# Nanobody replacements at the interface with MacB

Target, the macrolide export ATP-binding/permease protein MacB: MSVADAYRSQDSSDNVAGTRPNATSIRNLQKHYVLKSETVKALRGVSFDVPEGDYVAIMGPSGSGKSTLLNLLGCLDKPTSGSLLLGNDDIAMMTDDQLAEIRSERIGFVFQSYNLIQQLTVVENIQVPLFYQGKLGGKEYQRAVTLASRVGLGDRLDHRPTQLSGGQQQRVAIARSLVNDPYFVLADEPTGNLDSVTTEEILSLFDELNAEGRTIILVTHEDEVAERAKRVVRLKDGLLHTDTLNDPARREAAKKRQALHAAEIAAQE

Starting nanobody (both chains are numbered sequentially): QVQLVETGGGLVQPGGSLRLSCTASGFTSSTSIRTWYRQAPGKQRELVAVIITAIGLTNYTDSVRGRFTISRDNTKNMVYLQMNSLKPEDTAVYYCNVDYSDSWGQGTQVTVSS

Predicted structure:
Amino acid sequence: MSVADAYRSQDSSDNVAGTRPNATSIRNLQKHYVLKSETVKALRGVSFDVPEGDYVAIMGPSGSGKSTLLNLLGCLDKPTSGSLLLGNDDIAMMTDDQLAEIRSERIGFVFQSYNLIQQLTVVENIQVPLFYQGKLGGKEYQRAVTLASRVGLGDRLDHRPTQLSGGQQQRVAIARSLVNDPYFVLADEPTGNLDSVTTEEILSLFDELNAEGRTIILVTHEDEVAERAKRVVRLKDGLLHTDTLNDPARREAAKKRQALHAAEIAAQE
Amino acid sequence: QVQLVETGGGLVQPGGSLRLSCTASGFTSSTSIRTWYRQAPGKQRELVAVIITAIGLTNYTDSVRGRFTISRDNTKNMVYLQMNSLKPEDTAVYYCNVDYSDSWGQGTQVTVSS
């Protein structure tokens, strides 16, 4: 059955889950750190898939393996054993040079602290990934301009981070994460520095991007953020504890409740 | 109105060097993305080099990498192209640009004699 046929079947009929191609696929993923007197098993065999278009929140307490999983998904480290596929490529089999290439080309990062270059404008910050890939033409510049507009900053292309609110800085970071058309956006506590009103704005942007087909994987400790995802993956002691779907009605209820709360706060200010 | 003036072209033997200069005026930002393009007779204009002037980050098309160097002087709002190890195929009119605009100067002719 073709990928197109799988999508038609998923949209129209039954409970056949996972028929879309995977943005990433994880099988028996283990990560061990060998210390002087012991081995720390940060991940002990985690398995799950992220289909294209999914929206996954990864949660768990300190020591659960959450940060280790983030590093592996971000190609910042290699697994000890098991497999982690990005598209069709297993990062466990990659050289360091191949990892760096995949990381720069196919993973869109969003950081809690934005990681914008302070001397660069909005459009220049969004272009940086294209620039490093040698995609230097006017068409690539226009792609960055289009993304700036898509995140609500079309009138601020020549502004620098010091002229932007935290929410606006995060919108620049989100646009930057999309500019290379990544397999997925990987977000590390993307609303952790934001108040409730600004948090709602950023979560609404993620909702819109996901509705348009973008794959989003975010790491958070905030239940508010997890309620917006299509599913929640919880880790405990280096293992997958639960993998729970947030059905569409539950997600819609969370969106409405959070939007109302944000509106109440905005009205008091 | 962006106004661009390219200078420094000339006739040079293969293996020689030239330094092009680009003066830009008529825009309000001291920071910009500055580029060099070239156009040989009967060919399309092609990108040669790029610099993000605020941080000095540069990149080049493969045909000139290692031979050409783009640089800037932000106090004079100038951008330069140092061209070393010149080859006959580098013969072209060279143009600079600001922020991928549709504004172009007259260019400067570089001729590498065989």
């Amino acid at each position: 059955m073709s990928v197109a046929d799988a999508y038609r079947s998923q949209d129209s009929s039954d409970n056949v889950a996972g028929t879309r191609p995977n943005a990433t696929s994880i099988r028996n993923l283990q990560k061990h750190y060998v210390l002087k007197s012991e081995t720390v098993k940060a991940l002990r065999g985690v398995s799950f898939d992220v289909p294209e278009g999914d929206y996954v929140a990864i949660m768990g307490p300190s020591g659960s393996g959450k940060s280790t999983l983030l590093n592996l998904l971000g190609c910042l480290d290699k697994p000890t054993s098991g497999s982690l596929l990005l598209g069709n490529d297993d990062i466990a089999m990659m050289t360091d040079d191949q990892l760096a290439e995949i990381r720069s080309e196919r993973i869109g990062f969003v950081f809690q602290s934005y990681n914008l270059i302070q001397q660069l404008t909005v459009v220049e910050n969004i272009q940086v990934p294209l620039f490093y890939q040698g995609k230097l033409g006017g068409k690539e510049y226009q792609r960055a301009v289009t993304l700036a507009s898509r995140v609500g900053l079309g009138d601020r292309l020549d502004h620098r981070p010091t002229q932007l609110s935290g929410g606006q800085q995060q919108r620049v970071a989100i646009a930057r994460s999309l500019v290379n058309d990544p397999y997925f956006v990987l977000a590390d506590e993307p609303t952790g520095n934001l108040d409730s009103v600004t948090t709602e704005e950023i979560l609404s942007l993620f909702d819109e991007l996901n509705a348009e087909g973008r794959t989003i994987i975010l790491v958070t400790h905030e239940d508010e953020v997890a309620e917006r995802a299509k599913r929640v993956v919880r880790l405990k002691d280096g293992l997958l504890h639960t993998d729970t779907l947030n059905d569409p009605a539950r997600r819609e209820a969370a969106k409405k409740r959070q939007a109302l709360h944000a509106a109440e706060i905005a009205a008091q200010e | 109105q962006v106004q661009l003036v390219e200078t420094g072209g000339g006739l040079v033997q293969p293996g020689g060097s030239l330094r092009l200069s680009c003066t830009a005026s008529g825009f309000t930002s001291s920071t910009s993305i500055r580029t060099w393009y070239r156009q040989a007779p009967g060919k399309q204009r092609e990108l040669v080099a790029v610099i993000i002037t605020a941080i000095g980050l540069t990149n080049y098309t493969d045909s000139v990498r290692g031979r050409f160097t783009i640089s800037r002087d932000n106090t004079k709002n100038m951008v330069y192209l140092q061209m070393n190890s010149l080859k006959p195929e580098d013969t072209a009119v060279y143009y600079c640009n600001v922020d991928y605009s549709d504004s172009w100067g007259q260019g400067t002719q570089v001729t590498v004699s065989s």

All structures and effects on binding here are computed, not measured, and may be mistaken.

## CDR1, CDR2 and CDR3 around target F131 and L136

The first round, I33->Y/N59->Q, underperformed the starting design in silico by a wide margin. The binder's I33 had rested against target E124 and Y141, while N59 had hydrogen-bonded to the backbone of target F131 and touched F131 and L136. The variant had no reliable pose. A bulky ring at 33 or a longer amide at 59 could each have spoiled the fit.

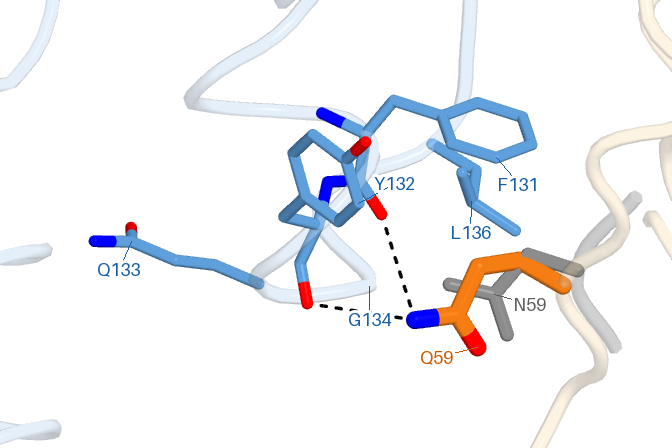
N59->Q near target F131, G134 and L136, with the old side chain gray, the new one orange and target residues blue. In every panel, a dashed line is a polar contact in that particular model; the text counts only contacts that most of the models share.

A54->N/Y100->Q also underperformed heavily. Binder A54 had touched target Q119. Y100, in CDR3, had hydrogen-bonded to the target's L136 backbone and lain across L136, G137, G138 and Y141. Glycines leave backbone exposed for a flat ring to cover, something glutamine does poorly. That may explain the lack of a dependable pose, though A54 changed too.

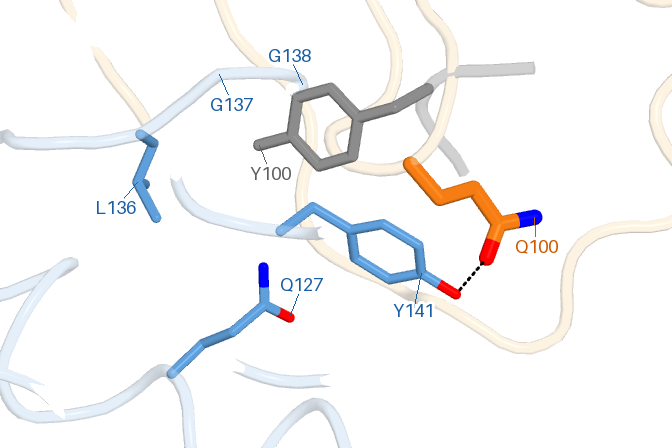
Y100->Q beside target L136, G137, G138 and Y141.

With I52->V/L57->E, the design again fell far behind in silico. Both CDR2 residues had leaned on target F131, and L57 also reached Y132. Shortening one and charging the other plausibly stripped nonpolar cover from these rings, and no convincing complex emerged.

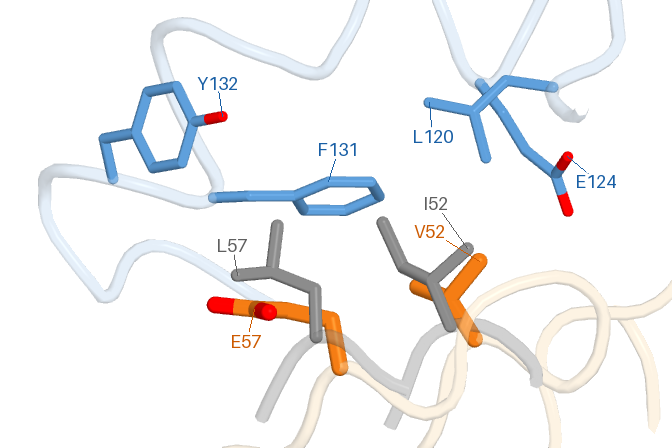
I52->V/L57->E near target F131 and Y132.

L57->D/Y100->H underperformed severely as well. It put a short carboxylate where leucine had met target F131 and Y132, and a smaller ring where tyrosine had covered L136 through G138. Burying a charge is costly, but with no trustworthy pose, neither replacement could be singled out.

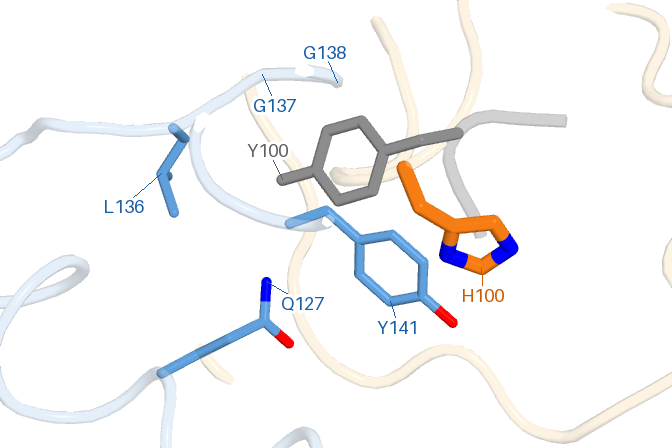
Y100->H with target L136, G137, G138 and Y141.

The pair I52->L/I55->N came out far below the starting design, which was still the incumbent. Binder I52 had contacted target F131, and I55 had sat against Q119 and L120. Leucine preserved size and hydrophobicity, whereas asparagine made position 55 polar. The latter looked more disruptive, although the variant's placement was too uncertain to tell.

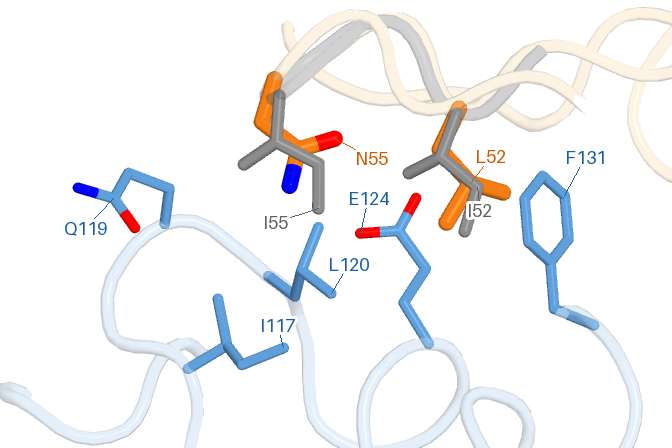
I52->L/I55->N near target Q119, L120 and F131.

L57->F, tried alone, underperformed in silico. The phenylalanine met target F131 and Y132 just as leucine had, but binder N59 lost its packing against F131. The larger ring seemed to unsettle a neighbor without finding a new partner.

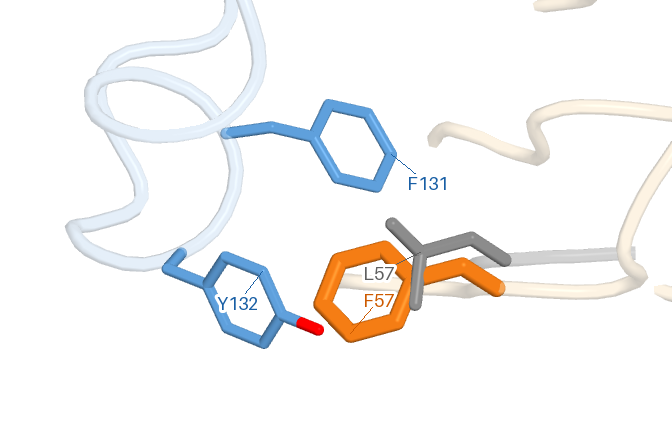
L57->F against target F131 and Y132.

Next came S30->K/I52->L, which outperformed the starting design and became the incumbent. CDR1 position 30 had no lasting contact with the target as either serine or lysine, and L52 lay against target F131 as isoleucine had. These contacts did not explain the gain, and neither replacement was isolated. Since leucine was acceptable here, I55->N became the likelier cause of the earlier pair's collapse.

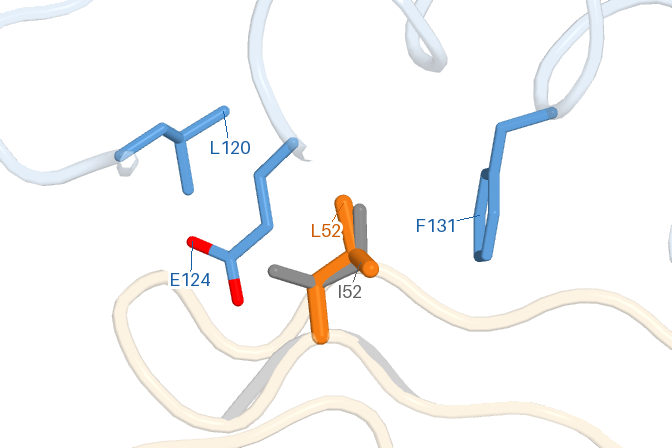
I52->L among target L120, E124 and F131.

## CDR3 and its neighbors along target L136 to Y141

On that background, Y100->H underperformed the incumbent. Histidine kept the hydrogen bond to the target's L136 backbone and still touched G137, G138 and Y141, but no longer packed against L136. This single replacement suggested that the hydrogen bond was only part of tyrosine's contribution, and that the reach of its larger ring also mattered.

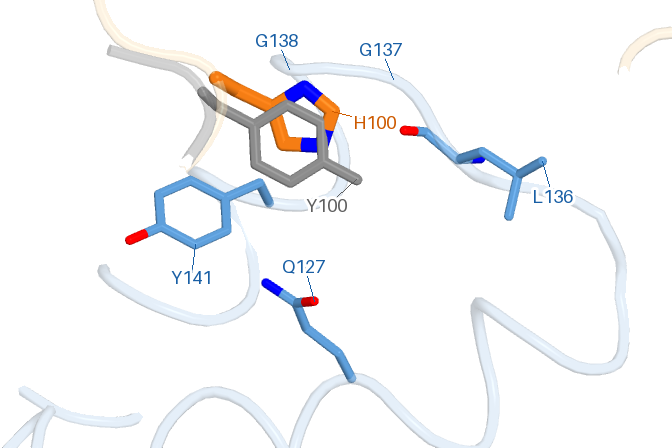
Y100->H alongside target L136, G137, G138 and Y141.

S29->F/Y100->L trailed the incumbent badly in silico. Binder S29 had only grazed target R160, while Y100 had been closely engaged with L136 and its neighbors. Leucine is nonpolar but has neither a flat face nor a side-chain hydrogen-bond donor. That loss, or the new bulk at 29, could account for the absence of a reliable pose.

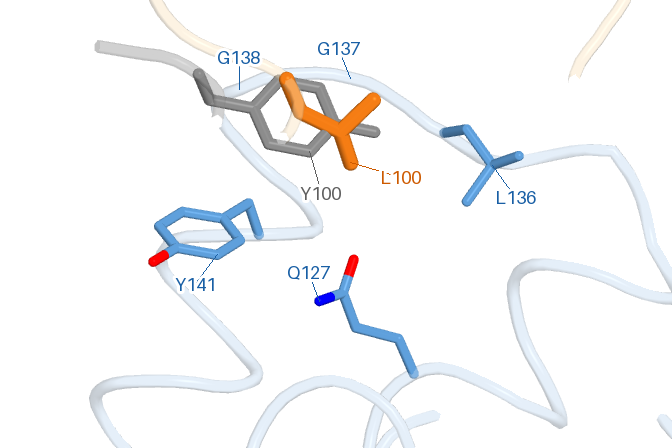
Y100->L near target L136, G137, G138 and Y141.

Another large drop came with N59->D/Y100->H. Both original residues had hydrogen-bonded to target backbone, N59 at F131 and Y100 at L136. Histidine alone had cost less and retained a pose, whereas this pair did not, so the aspartate probably added to the damage. It matches asparagine in shape but cannot normally donate a hydrogen bond to a backbone carbonyl.

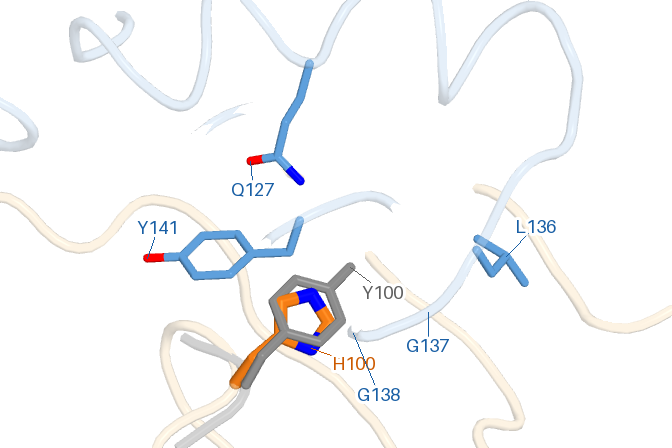
Y100->H shown with target L136, G137, G138 and Y141.

T58->F/D99->L underperformed by a long way. Binder T58 had merely brushed target F131, and D99 had done the same at Y141. Such light contacts did not explain why the complex could no longer be placed with confidence. The larger hydrophobic side chains may have crowded the interface or altered their own loops.

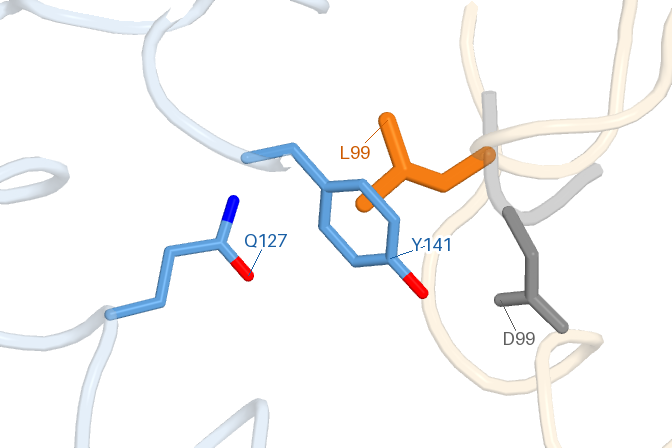
D99->L near target Q127 and Y141, with the variant laid onto the earlier design's pose.

## The loops across target E124, F131 and Y141

L57->F, now on the S30->K/I52->L background, performed about level with the incumbent and was not kept. F57 again met target F131 and Y132, and binder N59 again lost its packing on F131. This time binder I33 also shifted from target Y141 to F131. That may have offset the cost seen earlier.

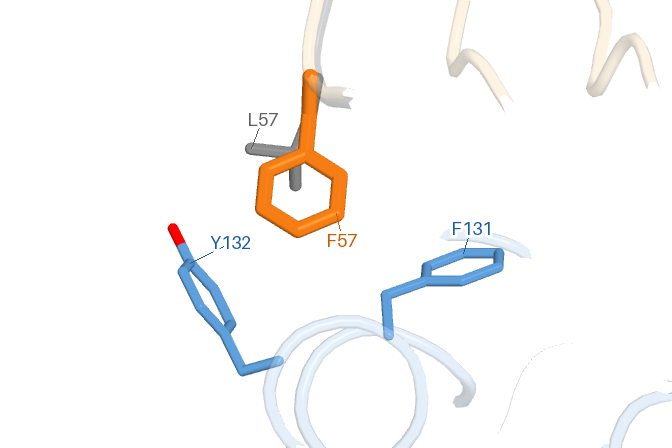
L57->F next to target F131 and Y132.

D99->G outperformed the incumbent in silico and took its place. The aspartate's faint contact with target Y141 disappeared, and glycine made no steady contact of its own. The gains were in CDR1, where binder T31 hydrogen-bonded to target E124, and S32 did so through both backbone and side chain. Removing the side chain at 99 may have let CDR1 settle against the glutamate, whose carboxylate is a good acceptor for hydroxyls and backbone NH groups. Losing a negative charge could also have helped.

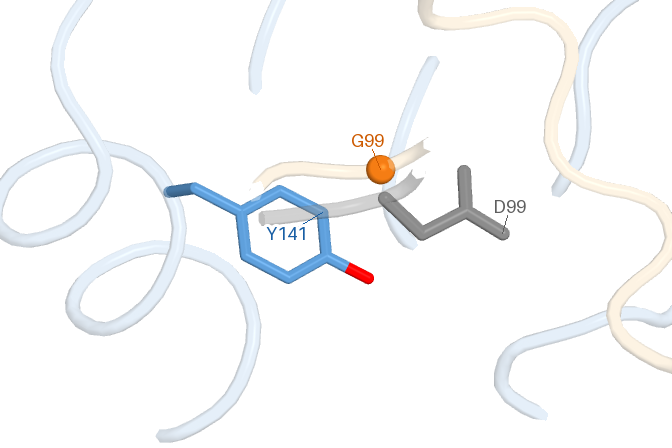
D99->G near target Y141.

S32->N/L57->F then outperformed that design, and both replacements were carried forward. Binder N32 kept serine's hydrogen bonds to target E124, packed against that residue, and added a hydrogen bond to the target's Q119 backbone. F57 stayed on target F131 and Y132. Elsewhere, binder I33 traded Y141 for F131, A54 let go of Q119, and I55 let go of I117. Because L57->F had not helped alone, the bridging amide at 32 was the more plausible source of the gain, but it was never tested separately.

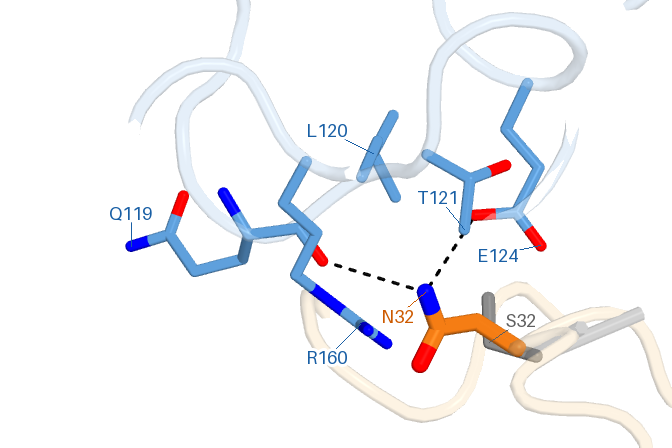
S32->N among target Q119, L120, T121, E124 and R160.

K30->G/Y100->N underperformed the new incumbent drastically. By this stage, the backbone of binder K30 was hydrogen-bonded to target R160. Glycine could in principle keep that bond but might loosen the loop, and asparagine was probably too short to replace Y100 across target L136 through G138 and Y141. No dependable pose was left to distinguish these effects.

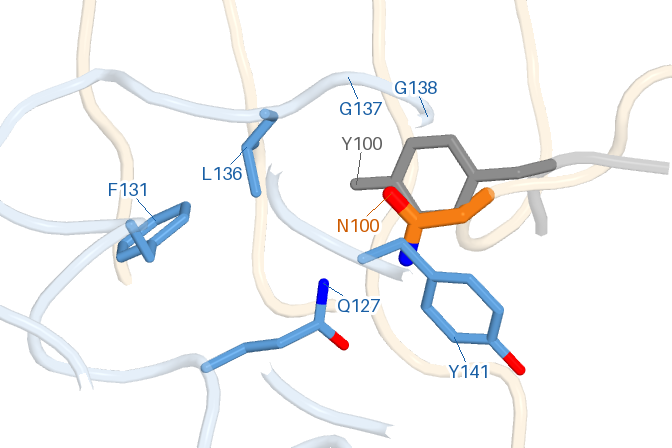
Y100->N near target L136, G137, G138 and Y141.

The single CDR2 replacement V50->W underperformed in silico. Tryptophan retained valine's contacts with target F131 and L136 and reached G134. Binder I33 also gained contact with L136, and Y100 formed a hydrogen bond to target Q127. However, N59 lost both its bond to the F131 backbone and its packing on L136, and Y100 came off G138. The indole apparently won its extra surface by displacing better-placed neighbors.

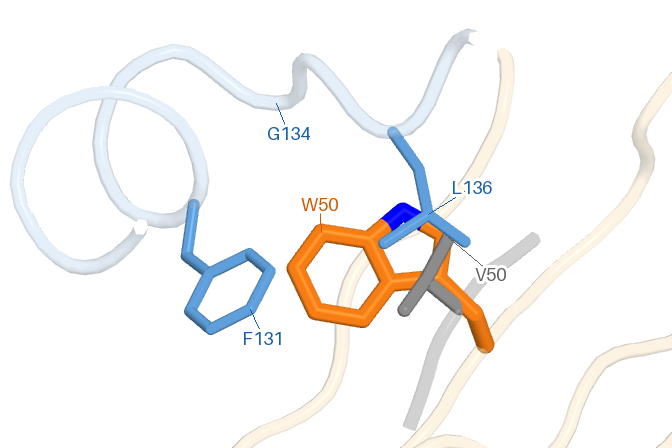
V50->W against target F131, G134 and L136.

K30->H/Y100->Q fell far short of the incumbent. Binder K30 had bonded to target R160 through its backbone, which histidine would still offer, while glutamine removed the ring that had covered target L136 through G138. The variant had no credible pose, like every design that lacked a ring at 100, although each of those carried a second replacement.

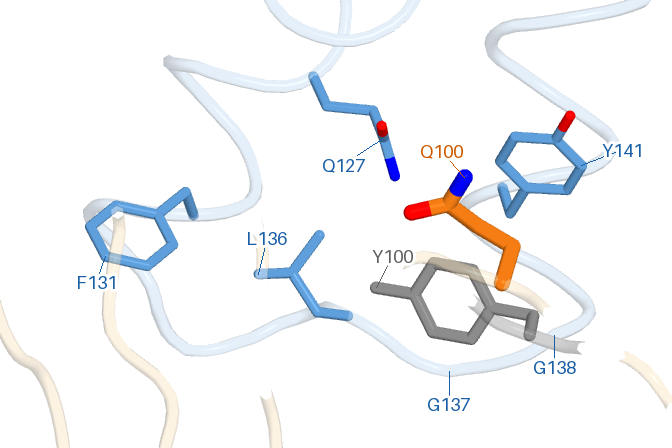
Y100->Q with target L136, G137, G138 and Y141.

## The interface as a whole

The best design carried S30->K/S32->N/I52->L/L57->F/D99->G. It far outperformed the starting nanobody in silico, and its interface was predicted with confidence.

Its sequence: QVQLVETGGGLVQPGGSLRLSCTASGFTSKTNIRTWYRQAPGKQRELVAVILTAIGFTNYTDSVRGRFTISRDNTKNMVYLQMNSLKPEDTAVYYCNVGYSDSWGQGTQVTVSS

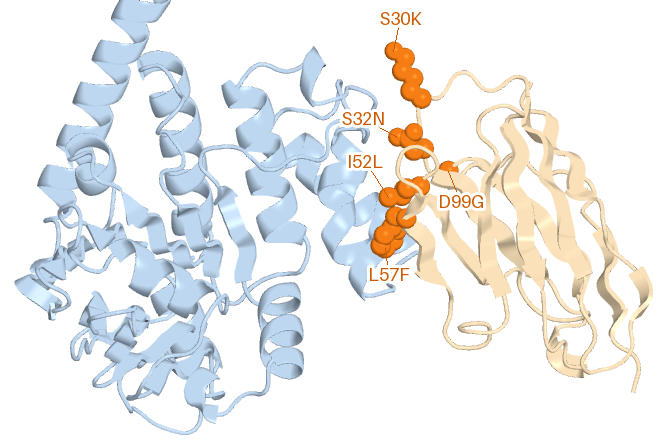
The whole final complex, with the target pale blue, the binder pale orange and side chains that differ from the start as orange spheres.

The predictions favored nonpolar cover for target L120, F131, Y132 and L136. The binder supplied it with I33, framework L47, V50, L52, I55 and F57. Valine suited position 50 better than tryptophan, and phenylalanine at 57 showed no advantage over leucine by itself. Acidic residues at 57 and asparagine at 55 appeared only in pairs that fared very poorly, so they look risky.

The modelled interface also relied on hydrogen bonds to target backbone, from binder N59 to F131 and from Y100 to L136. Asparagine at 59 and tyrosine at 100 are worth keeping, since no design that replaced either held up. Tyrosine combined that bond with a ring broad enough to cover target L136, G137, G138 and Y141.

At the polar edge, the predictions favored small, neutral donors facing target E124, namely binder T31 and N32. N32 also reached the target's Q119 backbone, and the backbone of K30 met target R160. The bonds to E124 appeared once position 99 became glycine, so that position is best left small. Across the site, the computed results argued against charge on the aromatic patch and against bulk that displaces N59 or Y100.